Minibinder design against very short patch repair endonuclease

The target was bacterial very short patch repair endonuclease.

Target sequence: MADIFSKEKRHEIMSRIRNKDTKIEIKVRNWLFHHGIRYRKNYEKVTGKPDIVITKYKIAIFVHGCFWHAHENCKLCRFPKTQVEFWKEKLERNKERDIRIIQDLTKDGWNVFVLWECQVENNFDETMNSLLENILKIKAEHEKT

Starting binder sequence: QELTEEEKEERALNQMASEIIETIEFVENDLKTVSLAIESLEDILEDLEELSKNPTARMLIEFTEEIIEELEKIKKKLQ

Co-folded model of the target and the binder:
Amino acid sequence: MADIFSKEKRHEIMSRIRNKDTKIEIKVRNWLFHHGIRYRKNYEKVTGKPDIVITKYKIAIFVHGCFWHAHENCKLCRFPKTQVEFWKEKLERNKERDIRIIQDLTKDGWNVFVLWECQVENNFDETMNSLLENILKIKAEHEKT
Amino acid sequence: QELTEEEKEERALNQMASEIIETIEFVENDLKTVSLAIESLEDILEDLEELSKNPTARMLIEFTEEIIEELEKIKKKLQ
């Protein structure tokens, strides 16, 4: 899309943006946008700060890097050869936190989905179509009359 | 380390600013994406209005309203 807005105004707003999103996060959000899913980005109001939230249907979506979140049996998850005990402990703490966050959200009635980096990069269409099917099912159940 | 309520508010506003910019970047020169962007920006505007005492939120509200006005003009040209 051609830039339809003043560069001056856009610059002012961009100066407030501190965090860079990963390419896989942007790819997922772009896909959802183009498929008509209305969501909120990086929703700090929800436990665990999900990357994507659909508040009306209590859907929380996490986009997980396979290394950082210790994706089991994943070829992208290469364990460092140096400072092994440090990384082992750090990744185990991340894993435990992720489990606790999902449990807490589920107790509060949230539908939680995790999209792994390897799935987004290597099986994108299948991953996103499966997610969409689940979103639409939840939406239909919520809107029963 | 727990964030203060003021720090939580600033993070939320920065994330909303990021979402506004990203939504604009997703727009293509077609009726579908222009319409979707207007709807998405209206959702963000509702959340911004809850924080309207914050000067940053007021700035973002004004900016978002201007974007919606421009997108509405584009939408009419595409119809």
């Amino acid at each position: 899309m051609a830039d339809i807005f003043s560069k001056e105004k856009r610059h002012e707003i961009m100066s407030r943006i501190r965090n860079k999103d990963t390419k896989i996060e942007i790819k997922v959000r772009n896909w959802l946008f183009h498929h008509g899913i209305r969501y909120r980005k990086n929703y700090e109001k929800v436990t665990g700060k999900p990357d994507i939230v659909i508040t009306k249907y209590k859907i929380a979506i996490f986009v997980h890097g396979c290394f950082w979140h210790a994706h089991e049996n994943c070829k992208l998850c290469r364990f460092p050869k140096t400072q092994v005990e440090f990384w082992k402990e750090k990744l185990e703490r991340n894993k435990e936190r992720d489990i606790r966050i999902i449990q807490d959200l589920t107790k509060d009635g949230w539908n939680v989905f995790v999209l792994w980096e390897c799935q987004v990069e290597n099986n994108f269409d299948e991953t996103m179509n499966s997610l969409l099917e689940n979103i639409l099912k939840i939406k239909a159940e919520h809107e029963k009359t | 380390q727990e964030l203060t309520e003021e720090e939580k508010e600033e993070r939320a506003l920065n994330q909303m600013a990021s979402e506004i910019i990203e939504t604009i970047e997703f727009v293509e020169n077609d009726l579908k994406t222009v319409s979707l962007a207007i709807e998405s920006l209206e959702d963000i505007l509702e959340d911004l209005e809850e924080l309207s005492k914050n000067p940053t939120a007021r700035m973002l509200i004004e900016f978002t309203e201007e974007i919606i006005e421009e997108l509405e003009k584009i939408k009419k040209k595409l119809q």

All structures and binding effects described here were predicted by computation, not measured in a laboratory.

Step 1 changed the binder's phenylalanine 26 to leucine, leucine 36 to glutamate and glutamate 66 to tyrosine, and predicted binding went down. The variant could not be placed reliably on the target. Phe26 had rested against target Ile26, Arg29, Asn30 and Phe33, Leu36 against target Phe33 and Gly36, and Glu66 had paired with target Lys9. Reduced nonpolar contact or the missing salt bridge could have been responsible.

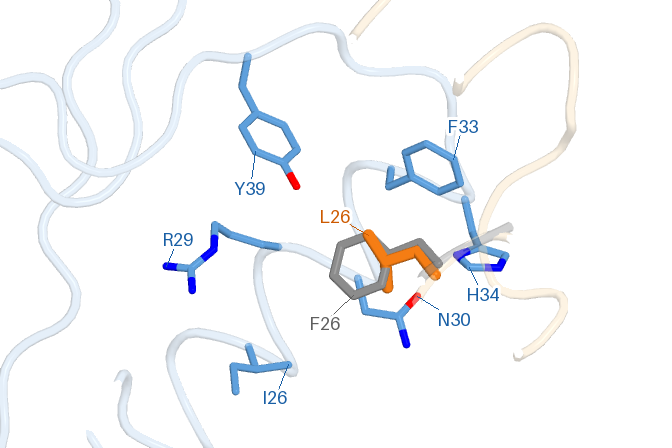
Phenylalanine 26 to leucine, overlaid on the earlier pose near target Ile26, Arg29 and Phe33, with the old side chain gray, the new one orange and target residues blue. In every panel, a dashed line is a polar contact in that particular model; the discussion ignores those that don't recur across predictions.

Step 2 tried alanine 17 to proline, glutamate 25 to alanine and alanine 37 to valine, and the target was predicted to be held more weakly. No trustworthy pose emerged. Ala17 had grazed target Ile13 and Ile17, Glu25 had paired with target Arg10, and Ala37 had touched target Phe33. Proline may have disrupted the binder's first helix, although its effect was not isolated.

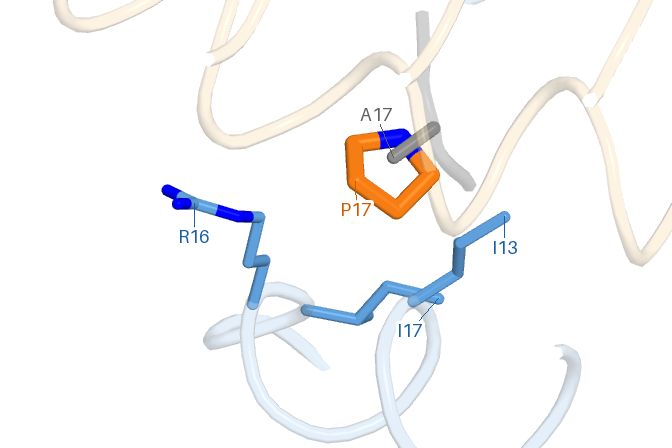
Alanine 17 to proline, overlaid on the earlier pose beside target Ile13, Arg16 and Ile17.

Step 3 introduced threonine 56 to isoleucine and isoleucine 67 to threonine in the third helix, and modelled binding improved greatly. Thr56 had hydrogen-bonded to target Arg16, whereas Ile56 only leaned on it, perhaps suiting arginine's hydrocarbon stem. Position 67 and binder Ile24 both lost contact with target Phe5, and binder Gln15 lost its hydrogen bond to target Glu44, so the contacts did not explain the gain. This variant became the current lead.

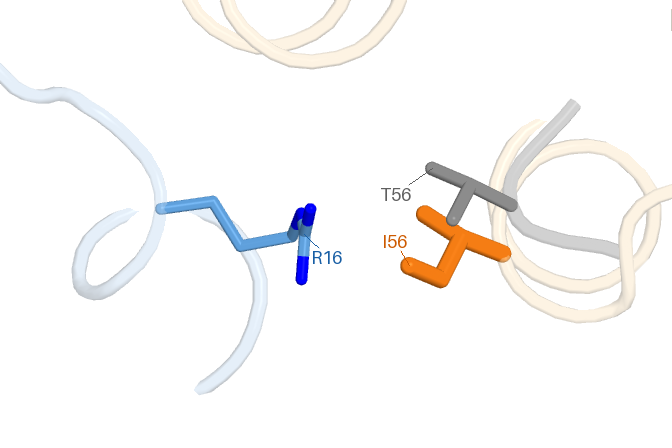
Threonine 56 to isoleucine beside target Arg16.

For step 4, asparagine 14 to aspartate, leucine 36 to lysine and glutamate 70 to lysine, the prediction was much weaker binding. The pose became uncertain. Asn14 had touched target Arg16, and Glu70 had lacked a stable partner. Leu36, in the second helix, had covered target Phe33, Gly36, Ile37 and Arg38, where lysine plausibly fitted poorly, bringing positive charge to a partly nonpolar patch beside an arginine.

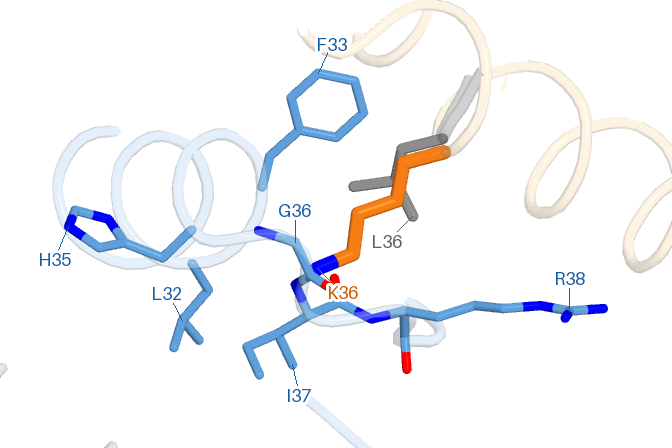
Leucine 36 to lysine, overlaid on the earlier pose near target Phe33, Gly36 and Arg38.

After step 5, phenylalanine 26 to leucine and isoleucine 74 to leucine, modelled binding fell far below the current lead's. No dependable pose was found. Ile74 had made no lasting target contact, so suspicion fell on removing the Phe26 ring, which had spanned target Ile26, Arg29, Asn30 and Phe33.

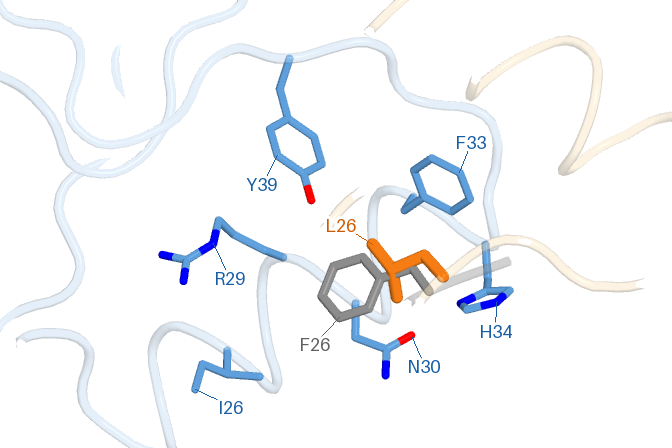
Phenylalanine 26 to leucine among target Ile26, Arg29, Asn30 and Phe33.

In step 6, isoleucine 21 to methionine, isoleucine 44 to valine and leucine 51 to lysine were together predicted to be favorable for binding. Ile21 had met target Ile13 and Met14, and the longer, flexible Met21 also reached target Arg10 and Ile17. Position 44 still only brushed target Arg40, position 51 still had no regular partner, and binder Ala37 left target Phe33. Methionine's broader coverage was a plausible but unproven cause. All three mutations entered the current lead.

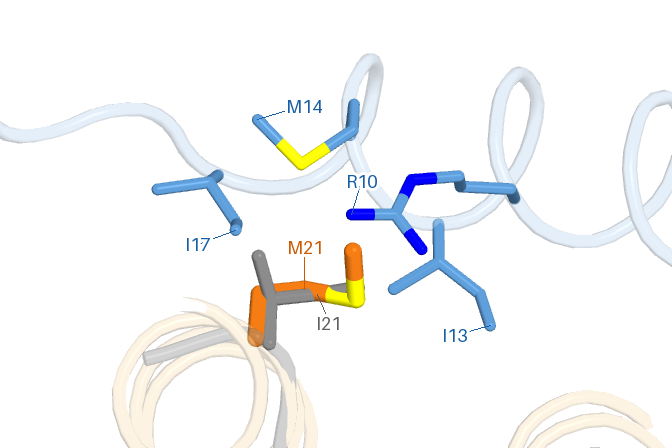
Isoleucine 21 to methionine among target Arg10, Ile13, Met14 and Ile17.

Step 7 combined glutamine 15 to aspartate with methionine 16 to leucine, and the computed direction of binding was upward. Gln15 had only skimmed target Asn42, while Asp15 formed a salt bridge with target Lys49. Position 16 remained in marginal contact with target Arg40, making the new charge pair the likelier explanation. Both mutations were carried forward.

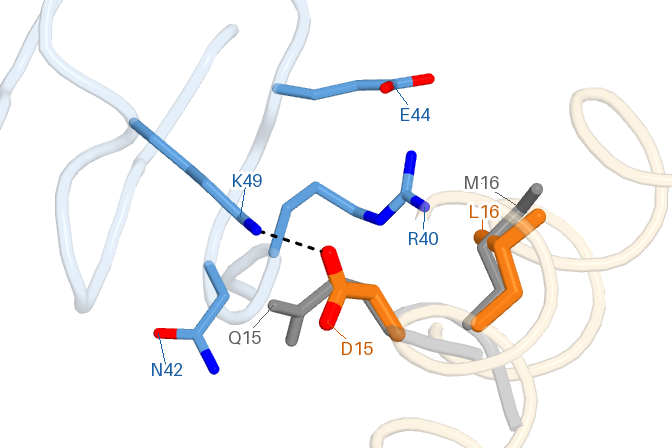
Glutamine 15 to aspartate and methionine 16 to leucine near target Arg40, Asn42 and Lys49.

With step 8, serine 18 to tyrosine and aspartate 47 to glutamate, the target was expected to be held far more weakly. Tyr18 lay against target Ile17, Asp21 and Lys41 but lacked serine's hydrogen bond to that lysine, and binder Glu22 stopped packing against it. Glu47 kept the salt bridge to target Arg40, lost the one to target Lys45 and approached the like-charged target Glu44. These polar losses apparently outweighed new contacts made by binder Asn14 and Ala17.

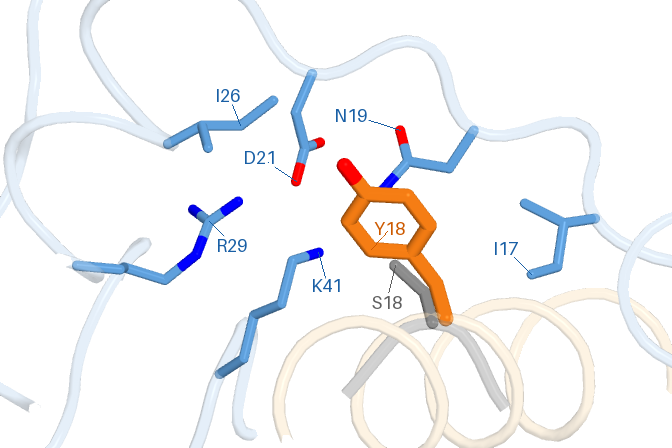
Serine 18 to tyrosine near target Ile17, Asp21 and Lys41.

When step 9 introduced glutamate 22 to tryptophan and phenylalanine 63 to valine, predicted binding weakened sharply. The variant had no convincing pose. Glu22 had bridged target Arg29 and Lys41, despite the nearby target Asp21, and Phe63 had covered target Phe5, Lys9 and Ile13. Tryptophan could not supply the charge, and valine probably lacked the reach.

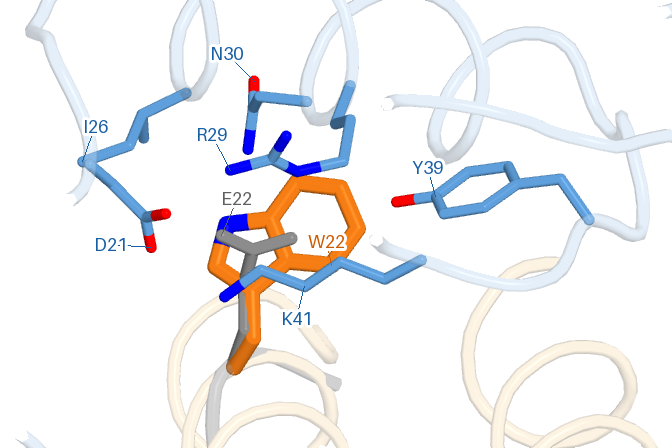
Glutamate 22 to tryptophan, overlaid on the earlier pose near target Asp21, Arg29 and Lys41.

For step 10, glutamate 19 to aspartate and leucine 36 to glutamate, the model called a steep drop in binding. It could not settle on a placement. Glu19 had paired with target Arg40 and hydrogen-bonded to the backbone of target Lys41, which the shorter aspartate may not have managed. Glu36 also put a charge where leucine had covered target Phe33.

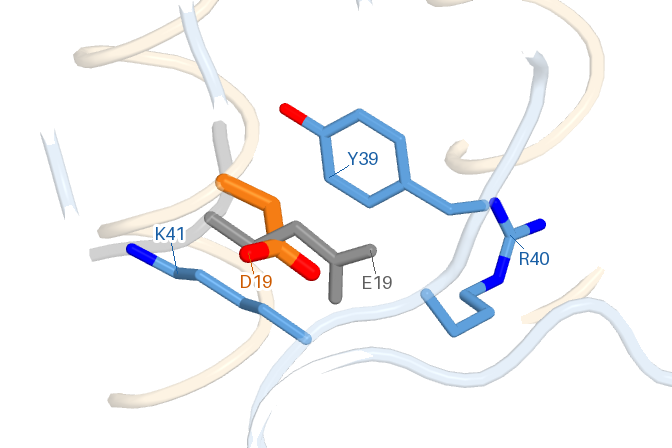
Glutamate 19 to aspartate beside target Tyr39, Arg40 and Lys41.

Step 11 made phenylalanine 26 to leucine and lysine 32 to valine, and computed binding moved far below the current lead's. The pose was unreliable. Besides removing the ring beside target Phe33, the pair replaced a lysine that had touched target His35 and hydrogen-bonded to the backbone of target His34, a bond valine's side chain cannot make.

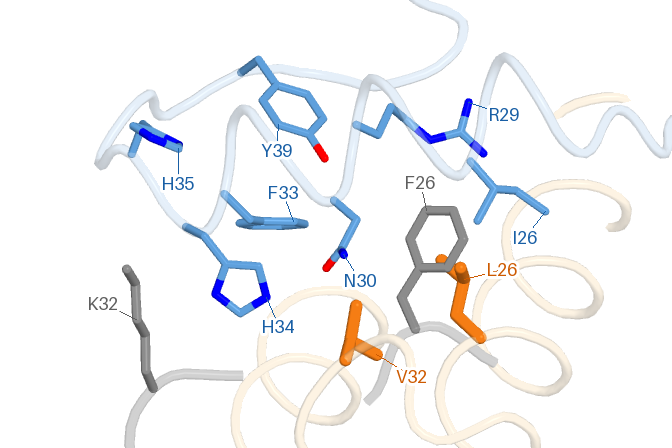
Phenylalanine 26 to leucine and lysine 32 to valine near target Phe33, His34 and His35.

In step 12, aspartate 15 to glutamine and phenylalanine 63 to arginine were predicted to be strongly unfavorable for binding. No clear pose resulted. Reverting position 15 removed the charge that had paired with target Lys49. Earlier designs had docked with Gln15, however, which pointed toward Arg63, a positive residue where the ring had met target Phe5, Lys9 and Ile13.

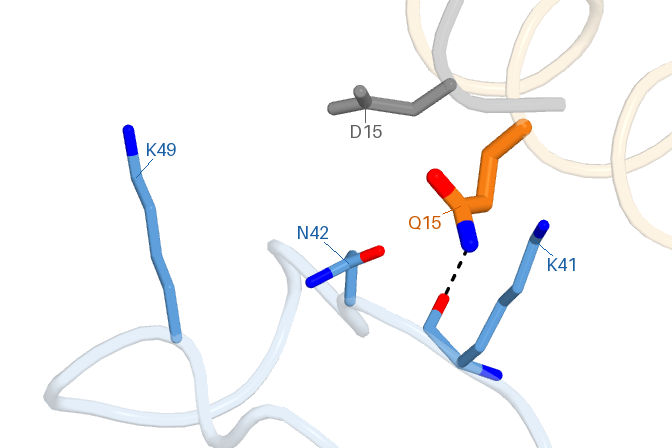
Aspartate 15 to glutamine near target Lys41, Asn42 and Lys49.

Step 13 paired leucine 36 to phenylalanine with glutamate 70 to tryptophan, and predicted binding headed sharply downward. Phe36 retained only target Gly36, giving up target Phe33, Ile37 and Arg38, which suggested that being nonpolar was not enough. Position 70 switched from target Ile4 to Met1, and binder Ile24 lost the contact with target Phe5 that it had in the current lead.

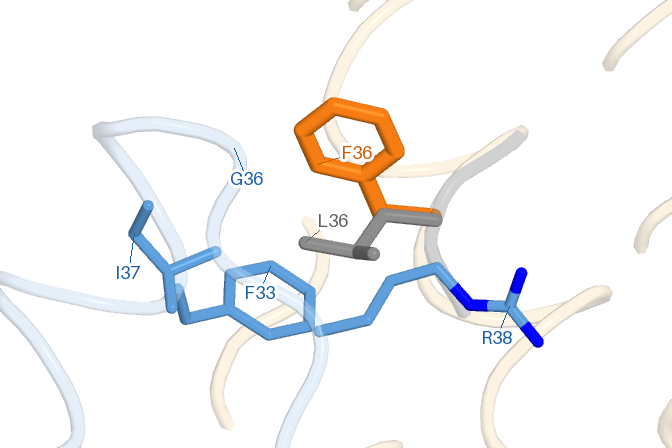
Leucine 36 to phenylalanine beside target Phe33, Gly36, Ile37 and Arg38.

With step 14, leucine 36 to valine and aspartate 43 to glutamate, the modelled hold on the target was much looser. The shorter Val36 no longer reached target Ile37, while Glu43 kept the salt bridge to target Arg38 and added contact with target Arg40. Binder Thr23 gained target Phe33, but binder Lys32 lost its bond to the target His34 backbone and binder Ile56 left target Arg16. The binder may have shifted as a whole.

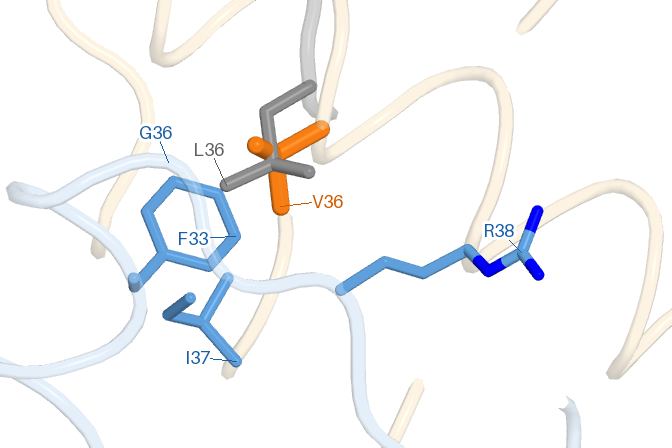
Leucine 36 to valine beside target Phe33, Gly36, Ile37 and Arg38.

Once step 15 introduced phenylalanine 26 to leucine and isoleucine 56 to glutamate, binding was predicted to weaken. Leu26 touched target Asn30, Phe33 and His34 but missed target Ile26 and Arg29, consistent with this site needing the larger ring. Binder Lys32 also left target His35. Glu56 traded packing against target Arg16 for a salt bridge, which did not rescue the pair.

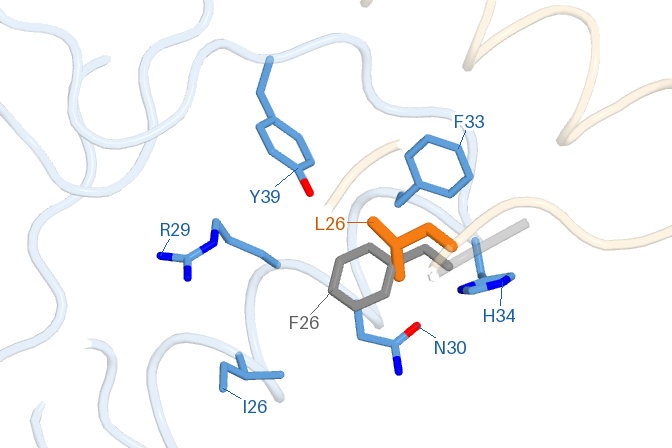
Phenylalanine 26 to leucine near target Ile26, Arg29, Phe33 and His34.

For step 16, alanine 17 to phenylalanine and glutamate 62 to leucine, the prediction was a large loss of binding. Phe17 made fuller contact with target Ile13 and Ile17, but Leu62 forfeited a salt bridge to target Lys9. Binder Met21, Lys32 and Ile56 lost target Met14, His35 and Arg16 respectively, so the ring may have displaced other contacts.

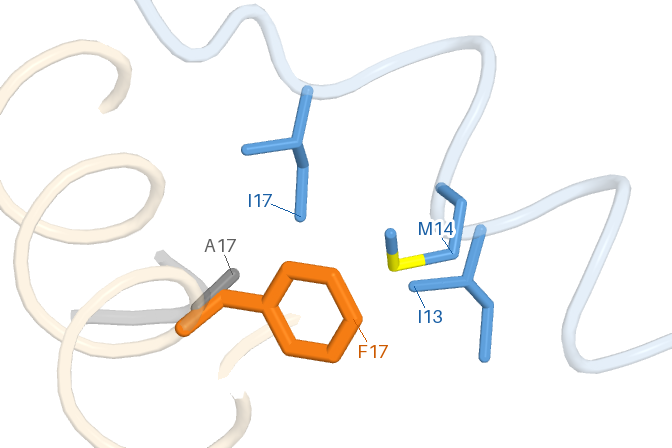
Alanine 17 to phenylalanine against target Ile13, Met14 and Ile17.

After step 17, asparagine 14 to glutamate, leucine 16 to isoleucine and isoleucine 56 to methionine, modelled binding stayed about level with the current lead's. Position 14 exchanged contact with target Arg16 for a salt bridge to target Arg18. Ile16 still grazed target Arg40, and Met56 still rested on target Arg16. These sites seemed tolerant, but the mutations were not kept.

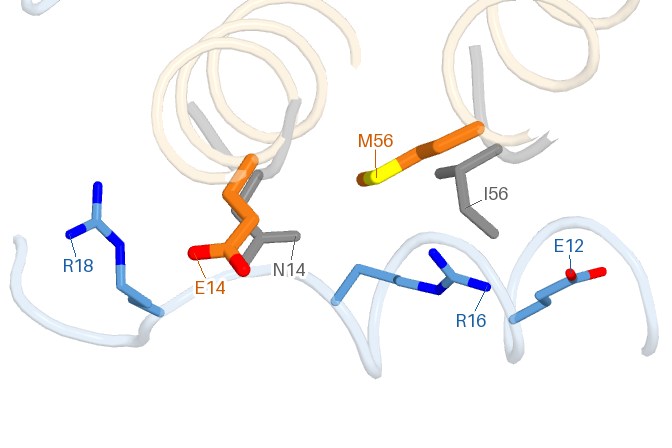
Asparagine 14 to glutamate and isoleucine 56 to methionine near target Glu12, Arg16 and Arg18.

The best design was the one from step 7, which also carried the mutations of steps 3 and 6. It had a confidently modelled interface and was predicted to bind far better than the starting binder.

Final binder sequence: QELTEEEKEERALNDLASEIMETIEFVENDLKTVSLAIESLEDVLEDLEEKSKNPIARMLIEFTEETIEELEKIKKKLQ

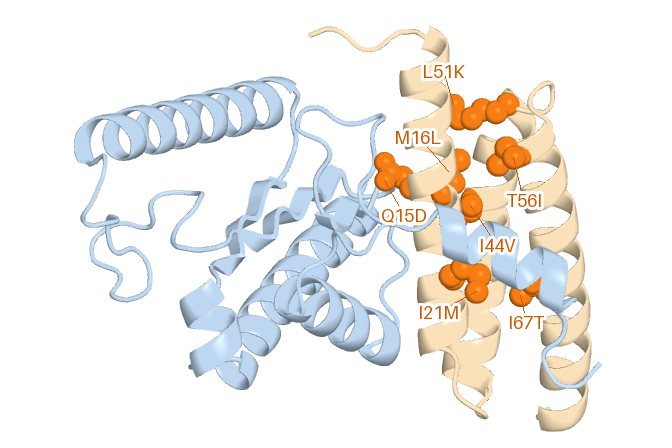
The final complex, with the target pale blue, the binder pale orange and side chains that differ from the start as orange spheres.

The predictions favored well-fitted nonpolar side chains on the binder: Phe26 and Leu36 around target Phe33, Met21 over target Ile13, Met14 and Ile17, Phe63 against target Phe5 and Ile13, and isoleucine or methionine at 56 along target Arg16. They also favored acidic residues facing the target's many positive charges. Binder Asp15 paired with target Lys49, Glu19 with Arg40, Glu22 with Arg29 and Lys41, Glu39 and Asp43 with Arg38, Asp47 with Arg40 and Lys45, Glu50 with Lys45, and Glu62 and Glu66 with Lys9. Binder Ser18 and Lys32 added hydrogen bonds.

Because mutations always came in groups, individual effects remained inferences. With that caveat, the predictions favored avoiding leucine at binder position 26, replacements for Leu36 or Phe63, proline or bulky rings at 17, a large ring at 18, and changes in side-chain length at Glu19 or Asp47, even with the charge preserved.